User: The target is a bacterial FCP1 homology domain-containing protein, and the binder is a 77-residue minibinder.

Target sequence: MRISFDLDDTLFVSEEKFKVEAPLRFPFCAIYKERLRLGTIALMKALREQGMELWVYTTSFRSEQYIRGLFRCYGIKFDNIVNGARHAREVQAGHTEAMPSKYPSKYRIDLHIDDDRSVAENGRTYGFHVWIVGGQDDNWTDHILKEIERIRKNGAS

Starting binder: GSPDTDADYERMFNSPEARRMFEEAYGQNPDTSPNFREMLVKFFAFLMADTEEEFDRGFDEFAAFLEELEAARAARQ

Predicted structure:
């Protein structure tokens, strides 16, 4: 299965509001200011061990190198990255109408993880599967793993 | 956005905050130690890599360099 993750308010969270992974050591902490929601490292390891393809899909214009370097510091590798620039070029370009802010099915993504309910609403309209992560859900990684198992048992691949 | 030019990265590492953090982390004076400049050179090298293989190799070399700085600090303590 191919699983994509939003960044801001999904994996990148405020330490003031969320439990977070251990801070990066210097000099990485001076460059990469984002903090990972606690459980991100273990989740990505578990998904990789299950043979999942891991993607980033973000509306932010952070470069692929920036995103790749940040996650590399946590021992996380993504198989692919769709940032705002790539989305604009590959999804919105050539359309006069506004395309959805994310279009995971274009990339054959089986499940997209996000915090923004409007992305889930677009999933119903454009035919892609979104899982919404709650800000108050301390078991968010277990819920994602259960949803992936449900999809696998139903033959979604 | 993100700091993705050589000038942007150089400016960030030469900031008073970055220089203080280097001294705290590795016990060396950034004004006199060649290791502060070498850290910047190695950091930019892997960030500006053209391929994923070059990036991963550069990242591993950079991580090894930081381990050498930590070992040097421990030897002086």

Where do they meet?

Advisor: The target offers a hydrophobic patch of Phe26, Pro27, Phe28, Ile31 and Tyr32, with Arg25 at its edge. Alongside runs a helix bearing Gln65, Tyr66, Arg68, Gly69, Arg72 and Cys73, followed by Lys77 in a loop. All structures and binding changes here are computed predictions, not laboratory measurements.

User: Binder Phe62, in helix 4, rests against target Pro27 and Phe28. Is Phe62 to Ala predicted to be enhancing, neutral or detrimental?

Advisor: Strongly enhancing, in the prediction, so this mutant becomes the running best. Ala62 has no lasting target contact, but binder Leu47 now reaches target Ile31, and binder Phe55 meets target Gln65. Removing the bulky ring may let the helices settle better.

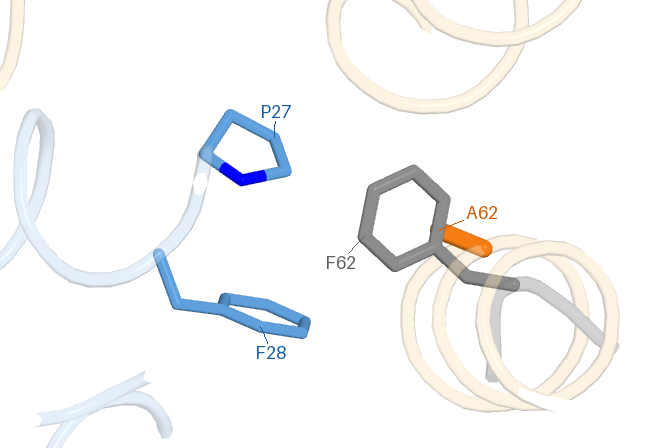
Phe62 to Ala, with the old side chain gray, the new one orange, and target Pro27 and Phe28 blue. These views use one predicted model apiece and draw its polar contacts as dashes; the text follows the consensus of the predictions, so the two can differ.

User: Binder Glu67, in helix 4, has no stable target partner. Does Glu67 to Asp leave binding unchanged?

Advisor: No, predicted binding goes up, and the mutation is kept. Asp67 forms a salt bridge with target Arg25, probably because the shorter side chain positions its charge better.

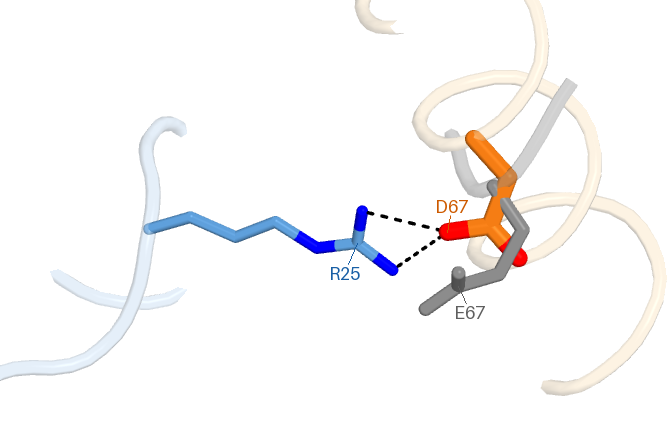
Glu67 to Asp, beside target Arg25.

User: Binder Phe55, in helix 4, lies against target Gln65 and Gly69. Summarise the consequence of Phe55 to Met.

Advisor: Enhanced predicted binding, making this the running best. Met55 keeps those partners and adds target Arg68 and Arg72, while binder Phe46 reaches target Tyr32 and Gly69. A flexible chain may follow the target helix better than a rigid ring.

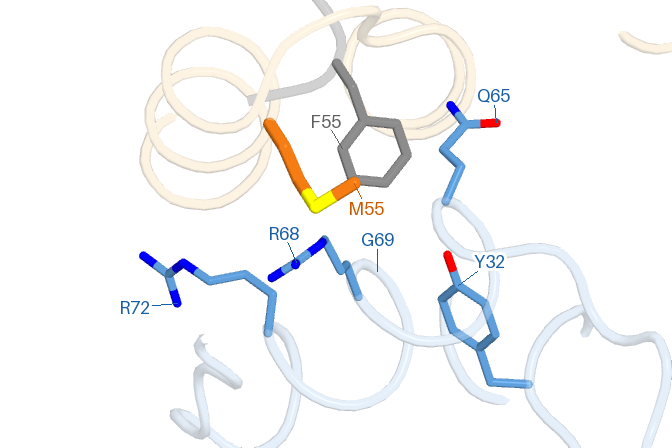
Phe55 to Met, with target Tyr32, Gln65, Arg68, Gly69 and Arg72.

User: Binder Asp4, in the opening loop, and Phe13, in helix 1, lack steady target contacts, while Ala62 grazes target Phe28. How would you classify Asp4 to Phe, Phe13 to Tyr and Ala62 to Thr together?

Advisor: Enhancing, as modelled, and all three carry forward. Phe4 nestles against target Ile31 and Tyr66, Thr62 meets target Phe28, and Tyr13 stays unengaged. Binder Ser2 and Pro3 also join the interface. The loop may now cover more hydrophobic surface, but no single mutation can take the credit.

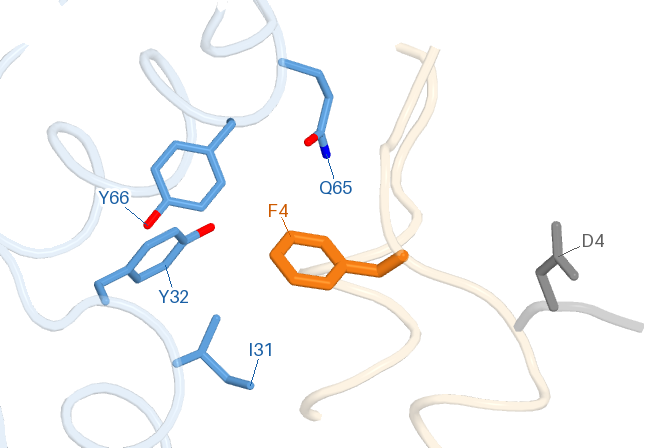
Asp4 to Phe, with the old binder overlaid on the new pose, near target Ile31, Tyr32, Gln65 and Tyr66.

User: Binder Asp56, in helix 4, forms salt bridges with target Arg72 and Lys77. Does Asp56 to Glu leave binding unchanged?

Advisor: Yes, predicted binding is about the same, so Asp56 stays. Glu56 loses the Lys77 bridge but both pairs with and leans on Arg72, perhaps an even trade.

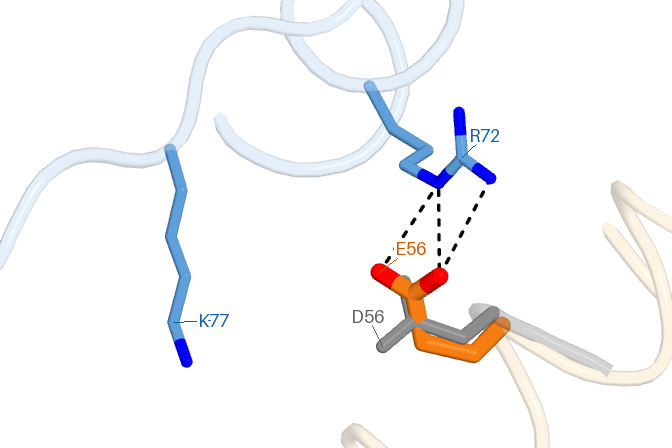
Asp56 to Glu, with target Arg72 and Lys77.

User: Binder Leu66, in helix 4, sits against target Arg25, Pro27 and Phe28. Sum up the effect of Leu66 to Phe.

Advisor: Reduced predicted binding, so Leu66 remains. The ring only brushes target Arg25 and Phe26, and binder Tyr26 loses its packing against that phenylalanine. Branched leucine seems to fit where a flat ring cannot.

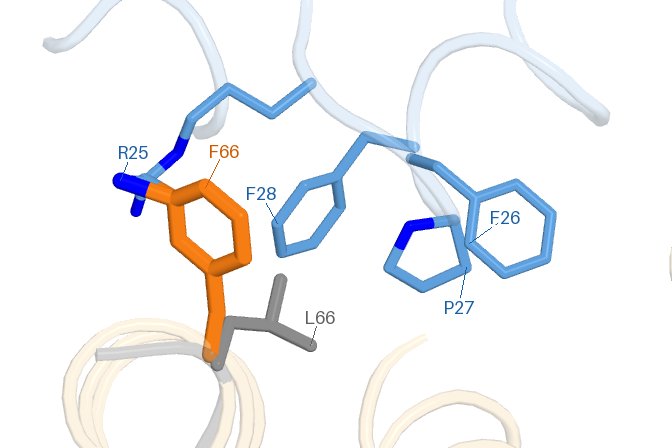
Leu66 to Phe, with target Arg25, Phe26, Pro27 and Phe28.

User: Binder Phe59, in helix 4, touches target Phe28, Arg72 and Cys73. Is Phe59 to Trp enhancing, neutral or detrimental?

Advisor: Neutral in the prediction, and not adopted. Trp59 touches the same residues, suggesting room for a larger ring but no benefit from it.

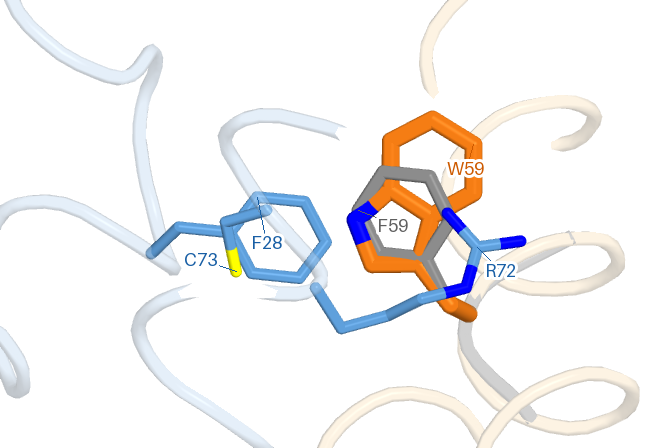
Phe59 to Trp, with target Phe28, Arg72 and Cys73.

User: Binder Phe22, in helix 2, contacts target Phe26. Binder Phe43, in helix 3, covers target Pro27, Phe28 and Ile31, and binder Glu70, in helix 4, pairs with target Arg25. Do Phe22 to Val, Phe43 to Tyr and Glu70 to Asp together leave binding unchanged?

Advisor: No, computed binding goes down, and the set is dropped. Tyr43 adds a hydrogen bond to the target's Pro27 backbone, and Asp70 keeps the bridge. However, binder Val22, Tyr26 and Met39 all lose hold of target Phe26. That could explain the decline, though this mutant cannot separate the causes.

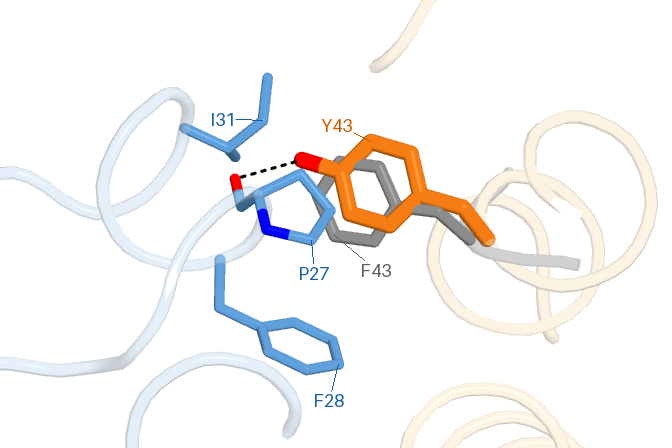
Phe43 to Tyr, with target Pro27, Phe28 and Ile31.

User: Binder Gly1, at the chain's tip, skims target Ser63 and Gln65. Summarise the consequence of Gly1 to Glu.

Advisor: Essentially unaltered predicted binding, so Gly1 stays. Glu1 skims the same residues, probably too loosely to matter.

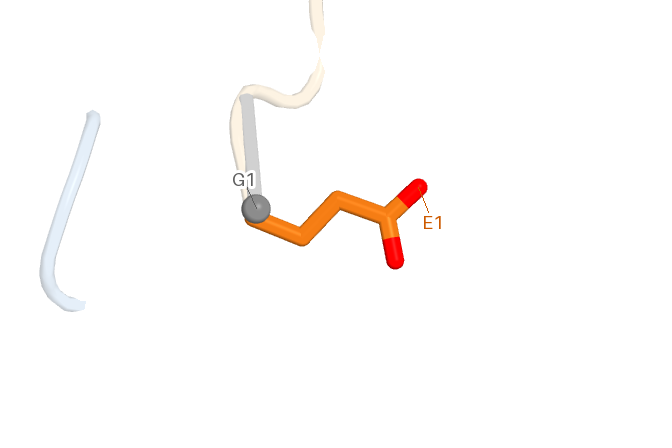
Gly1 to Glu, with no target residue near enough to draw.

User: Binder Glu70 bridges to target Arg25. Does Glu70 to Asp alone leave binding unchanged?

Advisor: Yes, modelled binding is much the same, and Glu70 remains. Either acid makes the bridge, which points to the mutations at binder positions 22 or 43 for the earlier decline.

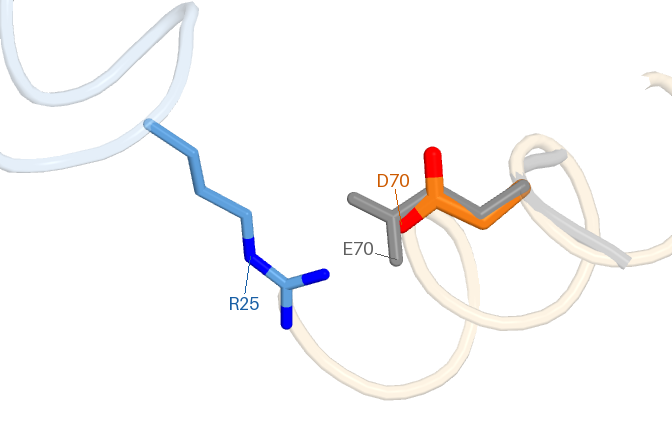
Glu70 to Asp, beside target Arg25.

User: Binder Glu52, in helix 4, now only grazes target Lys77. Classify Glu52 to Tyr.

Advisor: Predicted to be neutral, and not kept. Tyr52 leans on target Lys77 while binder Asp56 loses its bridge to that lysine, so gain and loss may cancel.

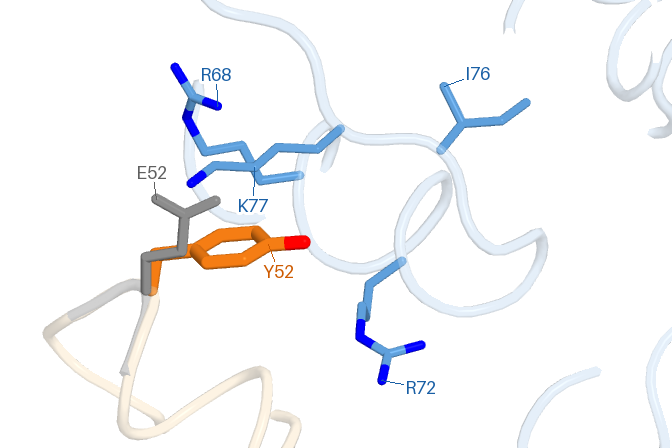
Glu52 to Tyr, with target Arg68, Arg72, Ile76 and Lys77.

User: Binder Met55 lies along target Gln65, Arg68 and Gly69. Is binding unchanged by Met55 to Arg?

Advisor: Yes, roughly, in the prediction, so Met55 stays. Arg55 rests against target Arg68 and Arg72 despite their like charges. Its long, flexible chain may substitute for methionine's.

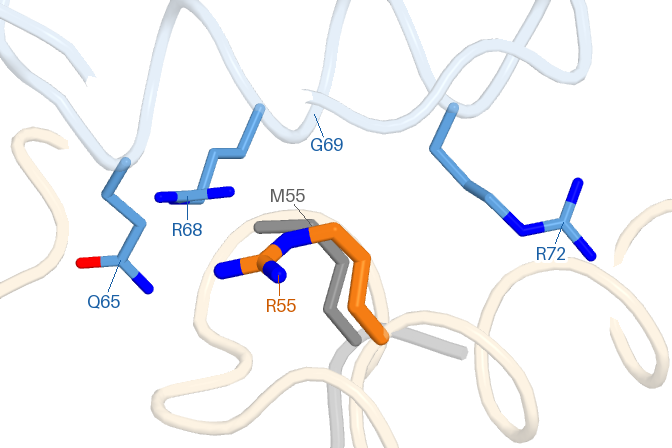
Met55 to Arg, with target Gln65, Arg68, Gly69 and Arg72.

User: Return to binder Leu66, against target Arg25, Pro27 and Phe28. What is the consequence of Leu66 to Tyr?

Advisor: Reduced predicted binding, and leucine is retained. The tyrosine hydrogen-bonds to target Arg25 but gives up Pro27 and Phe28. As with phenylalanine, losing that hydrophobic fit is the likely cost.

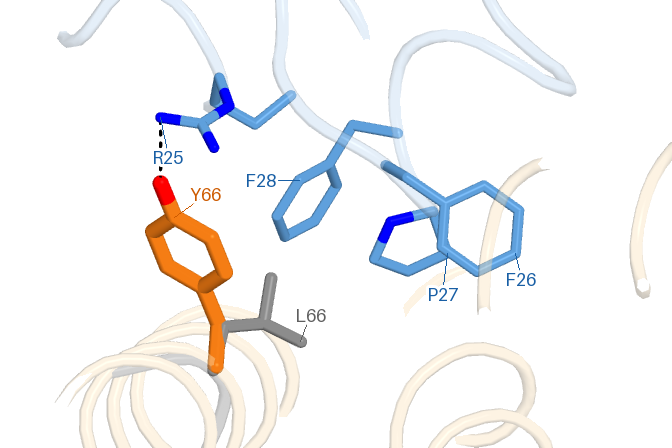
Leu66 to Tyr, with target Arg25, Phe26, Pro27 and Phe28.

User: Binder Phe43 covers target Pro27, Phe28 and Ile31. Is Phe43 to Arg enhancing, neutral or detrimental?

Advisor: Detrimental, as computed, so Phe43 stays. Arg43 loses target Phe28, and the binder's opening loop sheds contacts too. A charged group probably suits this nonpolar patch poorly.

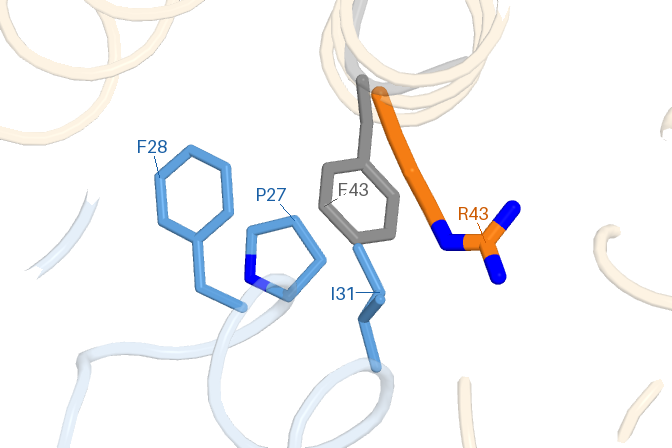
Phe43 to Arg, with target Pro27, Phe28 and Ile31.

User: Binder Asn29, in a loop, has no regular target contact. Does Asn29 to Asp leave binding unchanged?

Advisor: Yes, predicted binding barely moves, and the running best stands. Asp29 also finds no partner, which likely explains it.

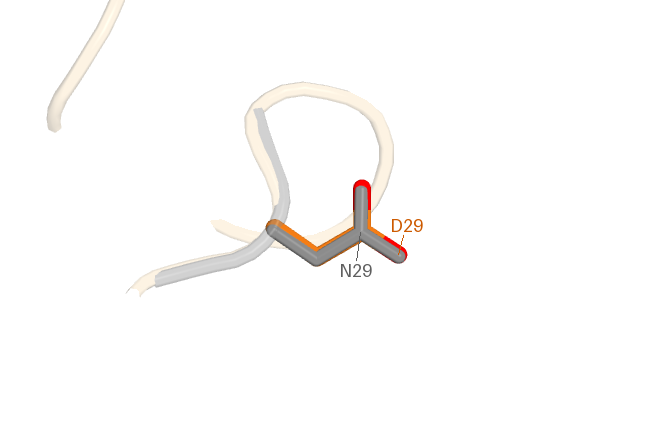
Asn29 to Asp, with no target residue close enough to show.

User: Binder Met12, in helix 1, touches target Phe26. Summarise the effect of Met12 to Phe.

Advisor: Practically unaltered predicted binding, so Met12 remains. Phe12 additionally reaches target Pro27, Ala30 and Ile31. The contacts do not explain the lack of gain.

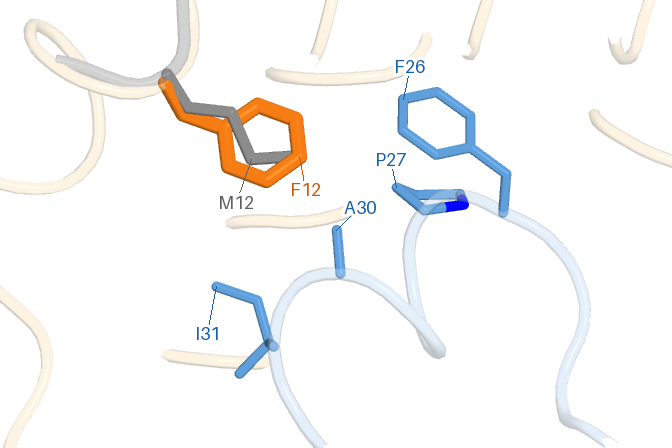
Met12 to Phe, with target Phe26, Pro27, Ala30 and Ile31.

User: Binder Phe43 contacts target Pro27, Phe28 and Ile31; binder Phe59 contacts target Phe28, Arg72 and Cys73; and binder Glu70 pairs with target Arg25. Classify Phe43 to Tyr, Phe59 to His and Glu70 to Trp combined.

Advisor: Detrimental to predicted affinity, and none is kept. Tyr43 and His59 retain those partners, adding hydrogen bonds to the target's Pro27 backbone and Arg72 respectively, while Trp70 loses the salt bridge. Either that loss or burying polar groups could be responsible.

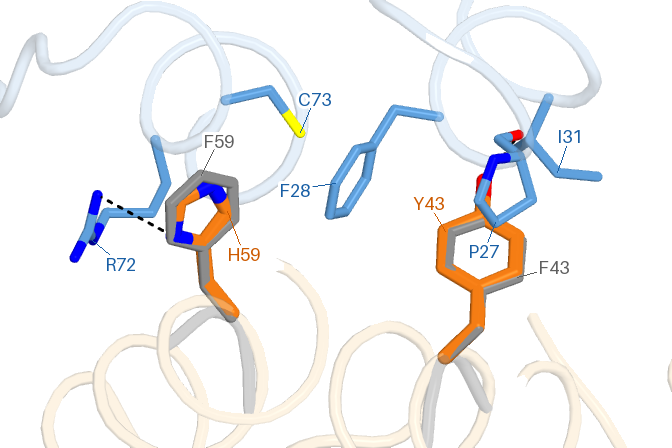
Phe43 to Tyr and Phe59 to His, with target Pro27, Phe28, Ile31, Arg72 and Cys73.

User: Binder Asp60, in helix 4, bridges to target Arg72. Does Asp60 to Glu leave binding unchanged?

Advisor: Yes, expected binding is similar, and Asp60 stays. Glu60 preserves the bridge, so side-chain length seems to matter little here.

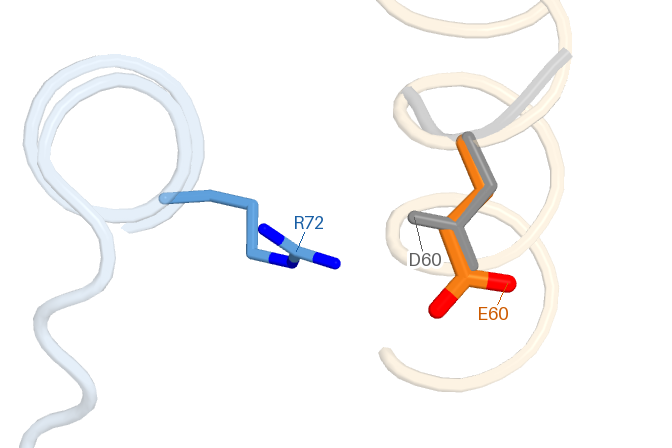
Asp60 to Glu, beside target Arg72.

User: Binder Met48, in helix 3, brushes target Gln65. Sum up the consequence of Met48 to Lys.

Advisor: Largely unaltered predicted binding, so it is not adopted. Lys48 makes the same glancing contact, suggesting a peripheral position.

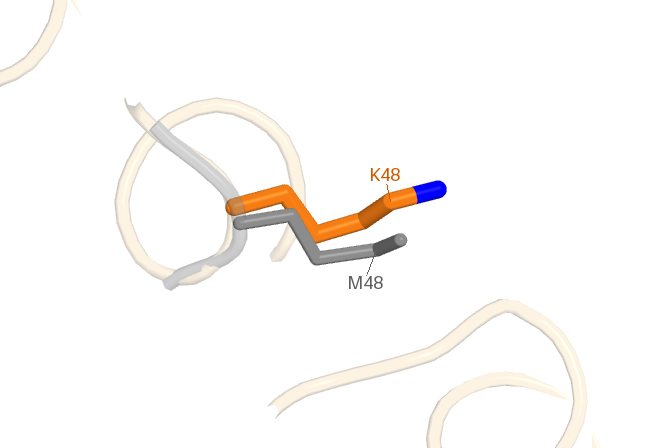
Met48 to Lys, with no target residue within drawing range.

User: Which design ranks best overall?

Advisor: The fourth mutant, with a confidently modelled interface and far better predicted binding than the start. Relative to the starting binder, it carries Asp4 to Phe, Phe13 to Tyr, Phe55 to Met, Phe62 to Thr and Glu67 to Asp.

Its sequence: GSPFTDADYERMYNSPEARRMFEEAYGQNPDTSPNFREMLVKFFAFLMADTEEEMDRGFDETAAFLDELEAARAARQ

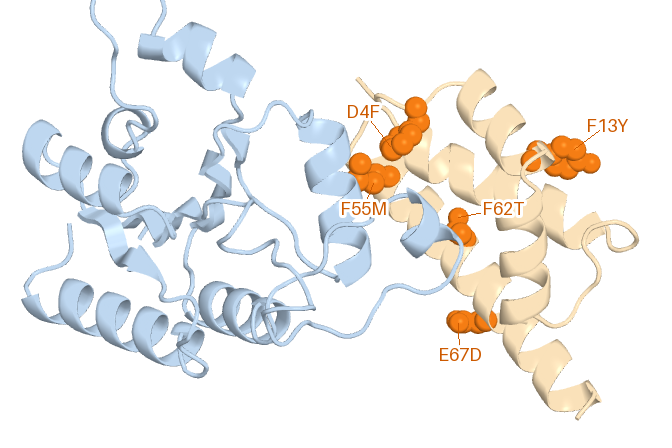
The final complex, with the target pale blue, the binder pale orange, and side chains that differ from the start as orange spheres.

User: What does this target want from a binder?

Advisor: The predictions favor a hydrophobic centre flanked by acids. Binder Met12, Met21, Phe22, Tyr26 and Met39 surround target Phe26, while binder Phe43, Phe46, Leu47, Phe59 and Leu66 cover the rest of the nonpolar patch. Binder Phe4 extends that cover to target Tyr66, though its own contribution is untested.

Along binder helix 4, they favor a flexible chain at 55, Phe or Trp at 59, a small residue at 62 and leucine at 66. Binder acids at 56 and 60 meet target Arg72, and those at 67 and 70 meet target Arg25. Only position 67 shows a preference between the two acids, for Asp.

They disfavor phenylalanine at binder positions 55 and 62, Phe or Tyr at 66, and arginine at 43. Tyrosine at 43 and valine at 22 are suspect, though seen only in combinations. Above all, the predictions argue against trading a close hydrophobic fit on target Phe26, Pro27 and Phe28 for an extra hydrogen bond.